# Antibody Fv design against a phage tail protein

Target, a phage tail protein (possibly a single domain of it): MKIKVSQLSNRVHEVKRSNRNMEKMYDLQLMMAKADDIADMEPVEIIKIQRDMLHDSIDFLTTVLGLNKQETEKLGDLEFADTIQAVNYTFERMMGMSDEDIDLAAKKQDASKSKD

Starting Fv, numbered sequentially along each chain: VH: QVQLVESGGGLVKPGGSLRLSCVSSGFDILKYIMSWVRQAPGGGLEWVANIVLGVGQQYYVDSVKGRFTSSRDNTKNSLFLQLNSLRAEDTGIYYCTRQRIKDRNWGQGTLVTVSS VL: DVVLTQSPLSLPVILGQPASISCRSSQSLLGLLGSKNLNWFQQRPGQSPRRLIYKVSNRASGVPERFSGSGSGTDFTLEISRVEAEDVGIYYCMQRFLLFETFGQGTKVEIK

A model of the two together, with the target as the first chain:
Amino acid sequence: MKIKVSQLSNRVHEVKRSNRNMEKMYDLQLMMAKADDIADMEPVEIIKIQRDMLHDSIDFLTTVLGLNKQETEKLGDLEFADTIQAVNYTFERMMGMSDEDIDLAAKKQDASKSKD
Amino acid sequence: QVQLVESGGGLVKPGGSLRLSCVSSGFDILKYIMSWVRQAPGGGLEWVANIVLGVGQQYYVDSVKGRFTSSRDNTKNSLFLQLNSLRAEDTGIYYCTRQRIKDRNWGQGTLVTVSS
Amino acid sequence: DVVLTQSPLSLPVILGQPASISCRSSQSLLGLLGSKNLNWFQQRPGQSPRRLIYKVSNRASGVPERFSGSGSGTDFTLEISRVEAEDVGIYYCMQRFLLFETFGQGTKVEIK
Repeated sequence: MKIKVSQLSNRVHEVKRSNRNMEKMYDLQLMMAKADDIADMEPVEIIKIQRDMLHDSIDFLTTVLGLNKQETEKLGDLEFADTIQAVNYTFERMMGMSDEDIDLAAKKQDASKSKD
Repeated sequence: QVQLVESGGGLVKPGGSLRLSCVSSGFDILKYIMSWVRQAPGGGLEWVANIVLGVGQQYYVDSVKGRFTSSRDNTKNSLFLQLNSLRAEDTGIYYCTRQRIKDRNWGQGTLVTVSS
Repeated sequence: DVVLTQSPLSLPVILGQPASISCRSSQSLLGLLGSKNLNWFQQRPGQSPRRLIYKVSNRASGVPERFSGSGSGTDFTLEISRVEAEDVGIYYCMQRFLLFETFGQGTKVEIK
């Protein structure tokens, strides 16, 4: 499939739903599902969780999107939250959501907030 | 006991700046996740920032990235939020909070009004 | 992104009667991952918000037993078994995953 990750570039990335790519997605999803609420953690433990999450997220995006040098440098310059948003968008596309499906879901939720 | 007191709100024109402060007592702000949450006119709460002062990490909602930054005063157990390039949609009551899983401490809020 | 949708947005209540507020998180993966940390906050008129419920069903310290939370998956409920005059205010659900935090729109509870 072809996707564009705006946090990285305007280039269209060819993403295969190969067993290898899907396994990387599932592994990262499982890691994210095990994350505890960080609100009561000591700051050092927060660093460890964020470091591990960031490392795996960067590896996932680099591998699955086939990032070039410029995109890899851009990814290294993103803030953690932007990286997680890029990961989640890539997950949604790999799970079969189109850009239209994602945009319609966002508009429905915004319309709900605007109305009672 | 735990106290959080916000100040620095006021009336400002679009494009202007304000500096909010949160003076904390009864706990060490370096040991907790501190947050800014704002409340729009008519009620709606929005998380604005999570700040892990003990490790110097900061995360912002997309709508304020690049415009809002946090800092601290080591001598006064205080957190600041610098609001730049203010827009009408930034209008609201800004709360400083201390994150905990079982409870959450809130200040009384400081009003920011962005109007021509 | 995770969106929390509350229903109703306005809830007129009768003193001594039960009241119920629904919160639904988006069906996204992040919505499901954060569902274990679904919270409820109360904001009385002129006051700052306070936590009522954490981790779906646990009452915060000092919260009366008439408040209870329940739910699973993406659907959650706050119940007040017998509404008292002090329960007037706005109620918010809130979900957090890592540093991502989102609030519902709020439900305004008023005495009828």

All structures and changes in binding described here are computed predictions rather than measurements.

## 1. VH Arg100 and VH Ile101

Mutating VH arginine 100 to lysine and VH isoleucine 101 to valine, both in CDR-H3, gives a variant that ranks far better than the starting design. Lys100 gives up the arginine's salt bridge to target Asp40. Val101 keeps the isoleucine's contacts with target Asp37 and Asp40, including a backbone hydrogen bond to the latter, and adds Ala39.

The Fv also repositions, bringing VL Ser35 and VL Asn37 onto target Asp36. Smaller side chains may allow a closer fit along this acidic stretch, though neither mutation can be credited alone. This becomes the baseline.

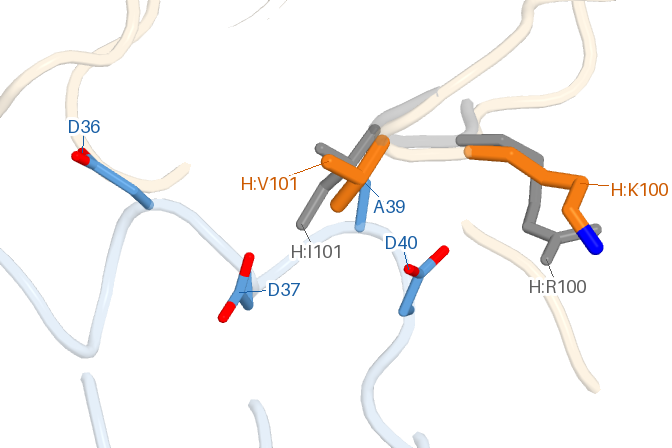
VH Arg100 to Lys and Ile101 to Val near target Asp36, Asp37, Ala39 and Asp40, with the old binder overlaid on the new pose (old side chains gray, new orange, target blue). These views use one predicted model apiece and draw its polar contacts as dashes; the text goes by what most predictions agree on, which may be fewer bonds.

## 2. VH Val52 and VH Val101

VH valine 52 to isoleucine with VH valine 101 to serine ranks level with the baseline, which stays. In CDR-H2, Ile52 covers target Pro43 and Ile46 just as valine does. Ser101 keeps the backbone bond to target Asp40 and exchanges valine's packing for another hydrogen bond there, apparently an even trade.

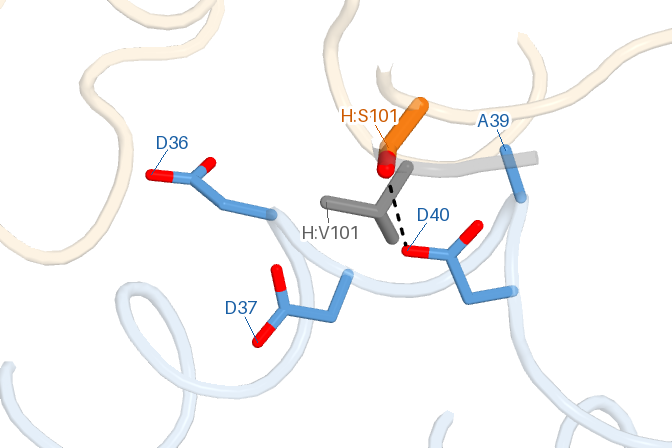
VH Val101 to Ser beside target Asp36, Asp37, Ala39 and Asp40.

## 3. VH Leu30 and VL Lys36

With VH leucine 30 to asparagine and VL lysine 36 to arginine, the Fv is predicted to bind worse, and neither is kept. Arg36, in CDR-L1, replaces a backbone hydrogen bond to target Asp36 with a salt bridge and reaches Ala33, while VL Ser35 loses its own bond to that aspartate. VH position 30 only grazes target Pro43 either way. The charge pair evidently fails to offset the other changes.

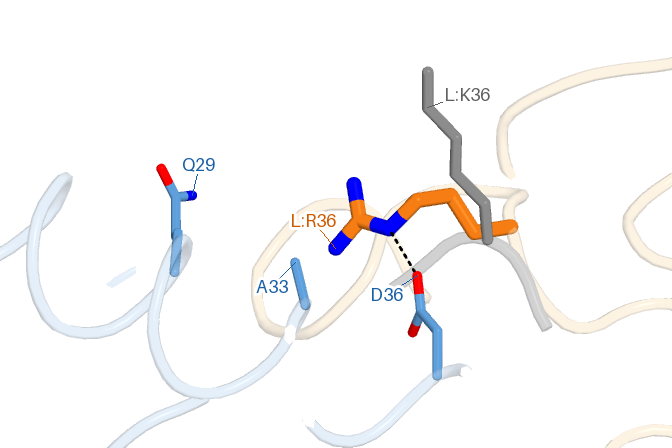
VL Lys36 to Arg with target Gln29, Ala33 and Asp36.

## 4. VL Gln27 and VL Ser35

VL glutamine 27 to tyrosine and VL serine 35 to arginine, both in CDR-L1, leave the ranking essentially unchanged. Tyr27 hydrogen-bonds to target Gln85, which glutamine only brushes. Arg35 loses the serine's bond to target Asp36 and finds no lasting partner, despite its complementary charge. Gain and loss may cancel, and the baseline stands.

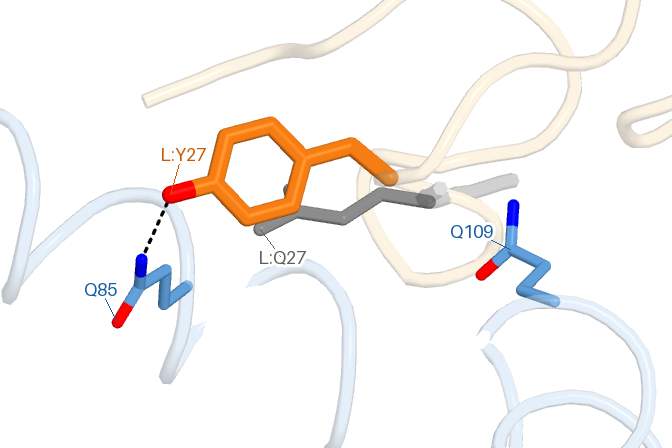
VL Gln27 to Tyr with target Gln85 and Gln109, the old binder overlaid on the new pose.

## 5. VH Val101 and VL Phe97

The variant combining VH valine 101 to phenylalanine with VL phenylalanine 97 to methionine underperforms badly in silico and is dropped. It cannot be placed reliably on the target, so its contacts are unknown. In the baseline, Val101 sits against target Asp37, Ala39 and Asp40, where a ring may be too bulky. Phe97, in CDR-L3, lies on target Phe80 and Ile84, and either change could be responsible.

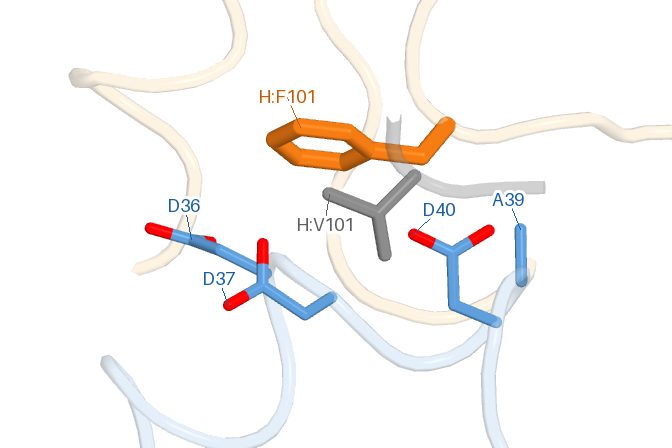
VH Val101 to Phe near target Asp36, Asp37, Ala39 and Asp40.

## 6. VL Phe97 and VL Leu99

Predicted binding holds steady after VL phenylalanine 97 to isoleucine and VL leucine 99 to methionine, so the baseline remains. Met99 takes over the leucine's contact with target Ile38, but Ile97 lets go of target Phe80 and Ile84. VL Leu33 picks up target Met32 and Ile84, perhaps compensating for the missing ring.

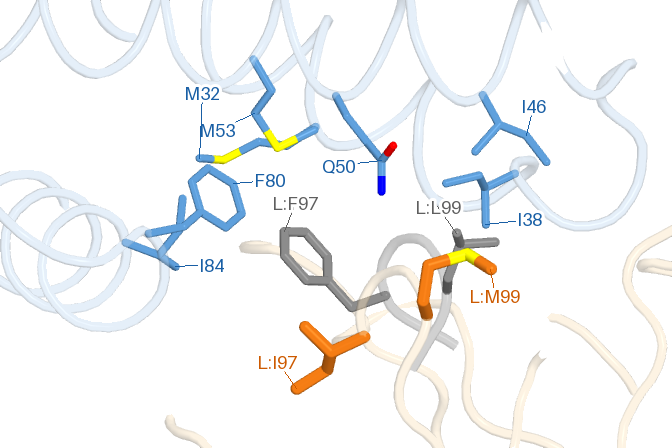
VL Phe97 to Ile and Leu99 to Met among target Met32, Ile38, Ile46, Gln50, Met53, Phe80 and Ile84.

## 7. VH Leu30 and VL Phe97

Pairing VH leucine 30 to glycine with VL phenylalanine 97 to isoleucine ranks far worse, and both are discarded. Ile97 again leaves target Phe80 and Ile84. This time the Fv moves, and VL Leu98 loses target Met53.

Since Ile97 is tolerated in variant 6, suspicion falls on Gly30 or the combination. VH Leu30 scarcely meets the target, yet both variants replacing it fare worse, so it may support the shape of CDR-H1.

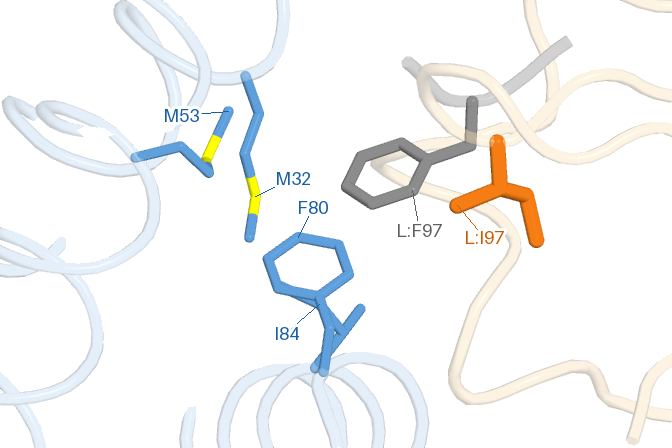
VL Phe97 to Ile with target Met32, Met53, Phe80 and Ile84.

## 8. VH Val101 and VL Leu32

VH valine 101 to arginine plus VL leucine 32 to threonine underperforms the baseline in silico and is not retained. Arg101 forms salt bridges with target Asp37 and Asp40 but loses valine's packing against Asp37 and Ala39. In CDR-L1, Thr32 gives up the leucine's faint contact with target Gln29 and Met95. Exposed salt bridges often repay little of the cost of displacing water, which may apply here.

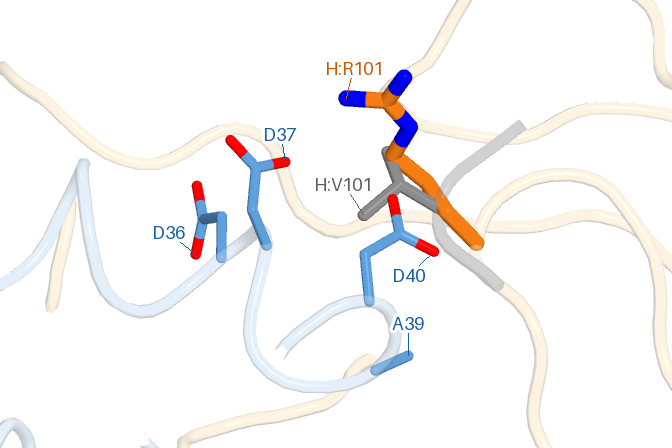
VH Val101 to Arg beside target Asp36, Asp37, Ala39 and Asp40.

## 9. VL Gly31 and VL Ser35

Changing VL glycine 31 to alanine and VL serine 35 to threonine makes no clear difference to the ranking, and the baseline carries on. A glancing contact with target Gln29 and the hydrogen bond to target Asp36 both disappear, while VL Leu33 gains target Met32 and Phe91. As in variant 4, the serine's bond looks dispensable.

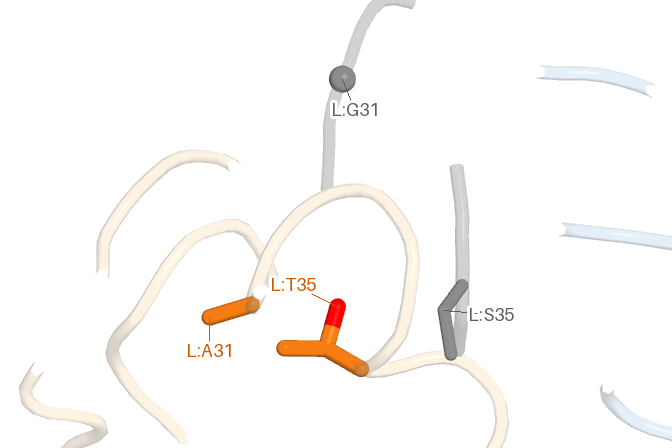
VL Gly31 to Ala and Ser35 to Thr, the old binder overlaid on the new pose, with no target residue near enough to draw.

## 10. VL Ser35 and VL Leu99

VL serine 35 to leucine together with VL leucine 99 to alanine is predicted to bind far worse and is set aside. No dependable model of the complex emerges. Alanine is probably too short to cover target Ile38 as leucine and methionine do. Leu35 may also suit the charged target Asp36 poorly, as the replacements tolerated at this position are both polar.

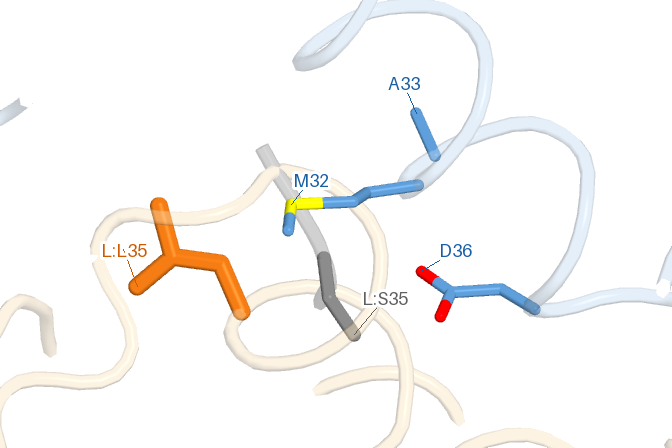
VL Ser35 to Leu near target Met32, Ala33 and Asp36, the variant overlaid on the earlier design's pose.

## 11. VH Val101 and VL Leu32

Combining VH valine 101 to arginine with VL leucine 32 to tryptophan ranks far below the baseline, which is kept. Arg101 again pairs with target Asp37 and Asp40, but now the backbone hydrogen bond to Asp40 is gone. Trp32 rests against target Met32, and VL Asn37 loses its packing against target Asp36.

Only VL position 32 differs from variant 8, so tryptophan appears less suitable than threonine in this context, possibly because its bulk disturbs the fit.

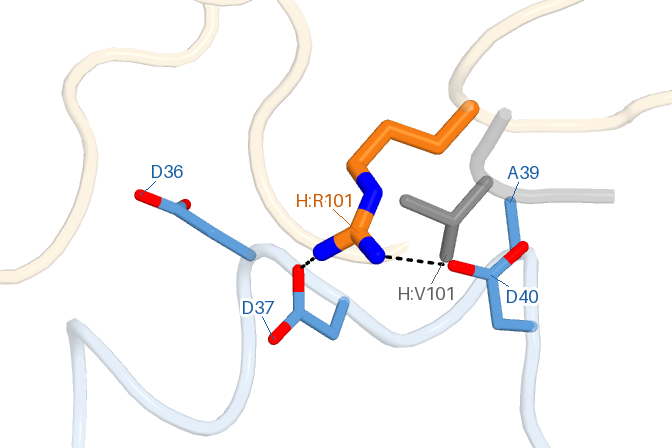
VH Val101 to Arg with target Asp36, Asp37, Ala39 and Asp40.

## 12. VL Gly34 and VL Leu98

After VL glycine 34 to leucine and VL leucine 98 to glycine, the design underperforms heavily in silico, and neither mutation goes forward. Its placement is too uncertain to read contacts from. Gly98 removes the CDR-L3 side chain that covers target Met53 and Phe80. Leu34 adds bulk where glycine skims target Gln29 and Ala33, so lost hydrophobic contact and a crowded loop are both plausible causes.

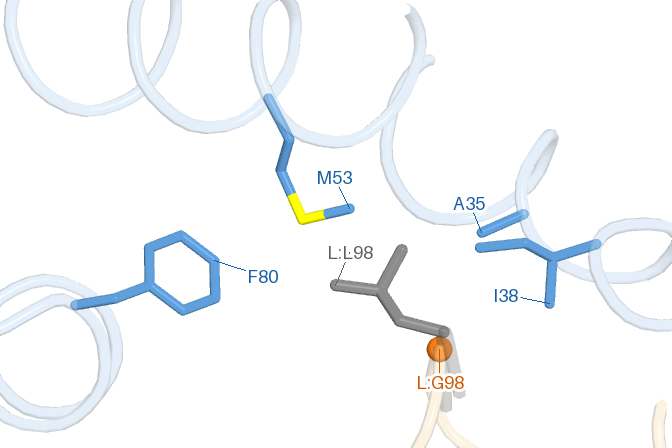
VL Leu98 to Gly with target Ala35, Ile38, Met53 and Phe80.

## 13. VL Arg96 and VL Leu99

VL arginine 96 to serine and VL leucine 99 to valine together rank worse, leaving the baseline in place. Position 96 has only marginal target contacts before and after. The shorter Val99 merely brushes target Ile38, which leucine presses against. Taken with the methionine and alanine variants, this suggests that VL position 99 needs a long hydrophobic side chain.

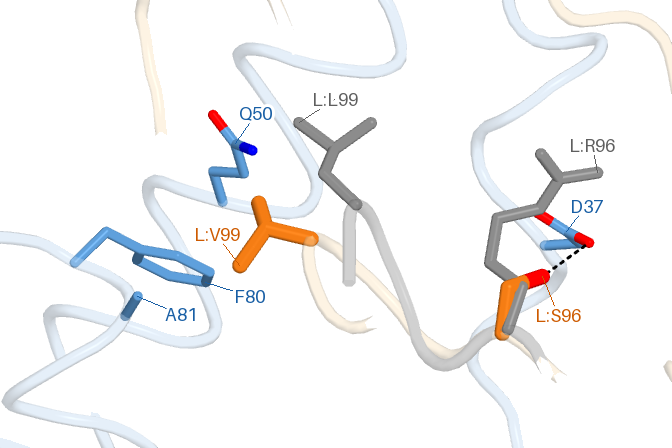
VL Arg96 to Ser and Leu99 to Val with target Asp37, Gln50, Phe80 and Ala81, the old binder overlaid on the new pose.

## 14. VH Gly56 and VL Leu32

The variant with VH glycine 56 to asparagine and VL leucine 32 to phenylalanine outperforms the baseline in silico and replaces it. Where leucine only grazes the target, Phe32 lies against its Glu92, Met95 and Met97. VL Leu33 also gains target Phe91, and VL Leu98 gains target Gln50.

A flat ring suits methionine side chains, and it may fit where the larger tryptophan does not. VH position 56, in CDR-H2, has no lasting target contact in either form, but an indirect contribution remains possible.

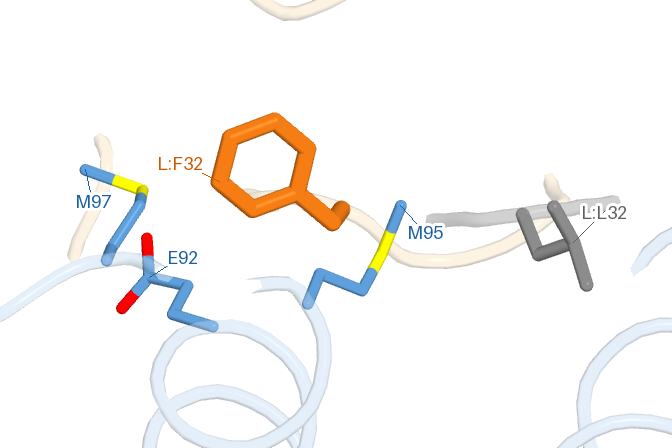
VL Leu32 to Phe with target Glu92, Met95 and Met97, the old binder overlaid on the new pose.

## 15. VH Gln99 and VL Val56

With VH glutamine 99 to asparagine and VL valine 56 to isoleucine, the Fv is predicted to bind better, and it becomes the baseline. Direct contacts do not explain this: VH position 99 still just brushes target Ala39, and VL position 56, in CDR-L2, still has no stable target partner. Elsewhere, VL Leu29 gains target Asn88 and VL Phe32 loses target Met97, hinting at a small loop adjustment.

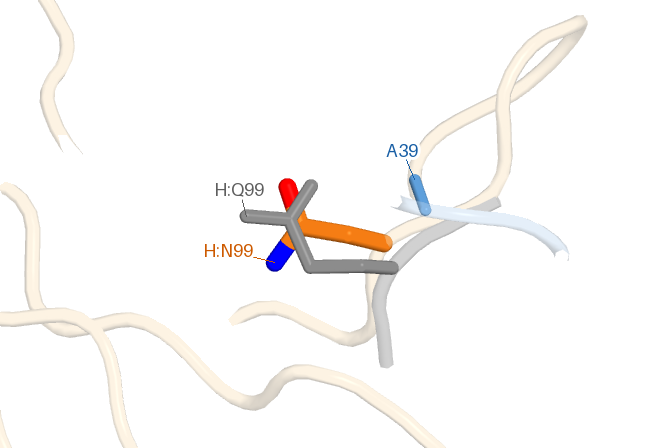
VH Gln99 to Asn near target Ala39.

## 16. VH Lys102 and VL Leu99

VH lysine 102 to glutamate with VL leucine 99 to methionine ranks on a par with the baseline and is not adopted. VH position 102 engages the target with neither charge. Met99 keeps target Ile38 but loses Ile46, which leucine now also reaches. At target Gln50, a hydrogen bond from VH Gln57 gives way to packing by VH Tyr59.

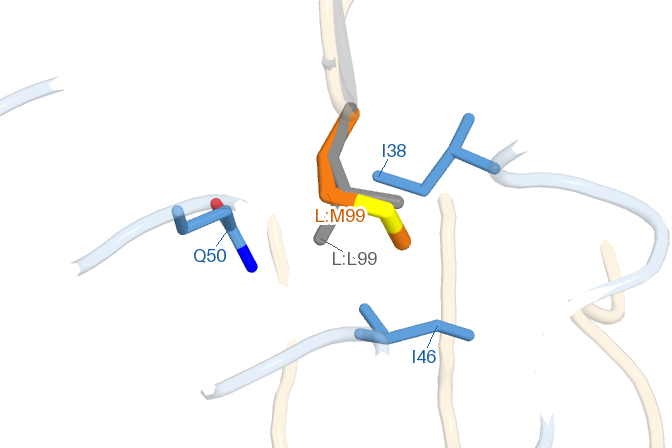
VL Leu99 to Met with target Ile38, Ile46 and Gln50.

## The best design

Variant 15 is the best overall and ranks far better than the start, with a confidently predicted interface. It carries VH Asn56, Asn99, Lys100 and Val101, and VL Phe32 and Ile56.

Final sequence: VH: QVQLVESGGGLVKPGGSLRLSCVSSGFDILKYIMSWVRQAPGGGLEWVANIVLGVNQQYYVDSVKGRFTSSRDNTKNSLFLQLNSLRAEDTGIYYCTRNKVKDRNWGQGTLVTVSS VL: DVVLTQSPLSLPVILGQPASISCRSSQSLLGFLGSKNLNWFQQRPGQSPRRLIYKISNRASGVPERFSGSGSGTDFTLEISRVEAEDVGIYYCMQRFLLFETFGQGTKVEIK

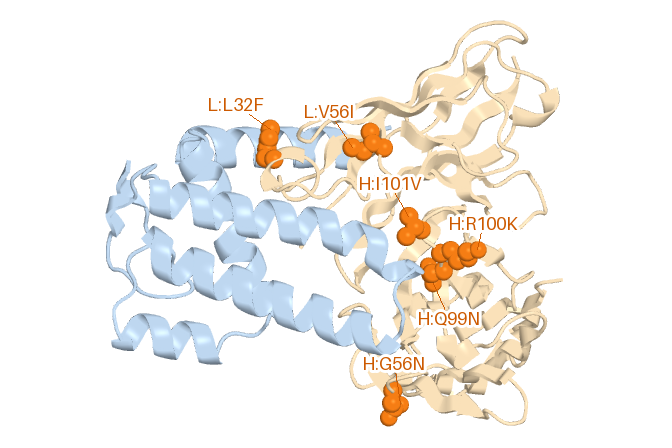
The whole final complex, target pale blue and binder pale orange, with side chains that differ from the start as orange spheres.

## What this target wants

The predictions favor hydrophobic coverage of the target's helices. In CDR-L3, VL Phe97, Leu98 and Leu99 cover target Met32, Ile38, Ile46, Met53, Phe80 and Ile84, with leucine or methionine preferred at VL 99. In CDR-L1, VL Phe32 and Leu33 meet target Phe91 in the final model. VH Ile33, Val52 and Val55 supply aliphatic contacts around target Pro43, Ile46 and Ile47.

At target Asp36, Asp37 and Asp40, the predictions favor close fit and backbone hydrogen bonds, with compact valine or serine at VH 101 and lysine retained at VL 36. Polar contacts from VH Gln57 and Tyr59 to target Gln50, and from VL Ser28 to target Asn88, complete the loop interface.

Changes to avoid, each seen only alongside a second mutation, are bulky residues at VH 101, shortening VL Leu98 or Leu99, tryptophan at VL 32 and replacing VH Leu30. No arginine introduced near the target's aspartates improves predicted binding, even when it forms a salt bridge.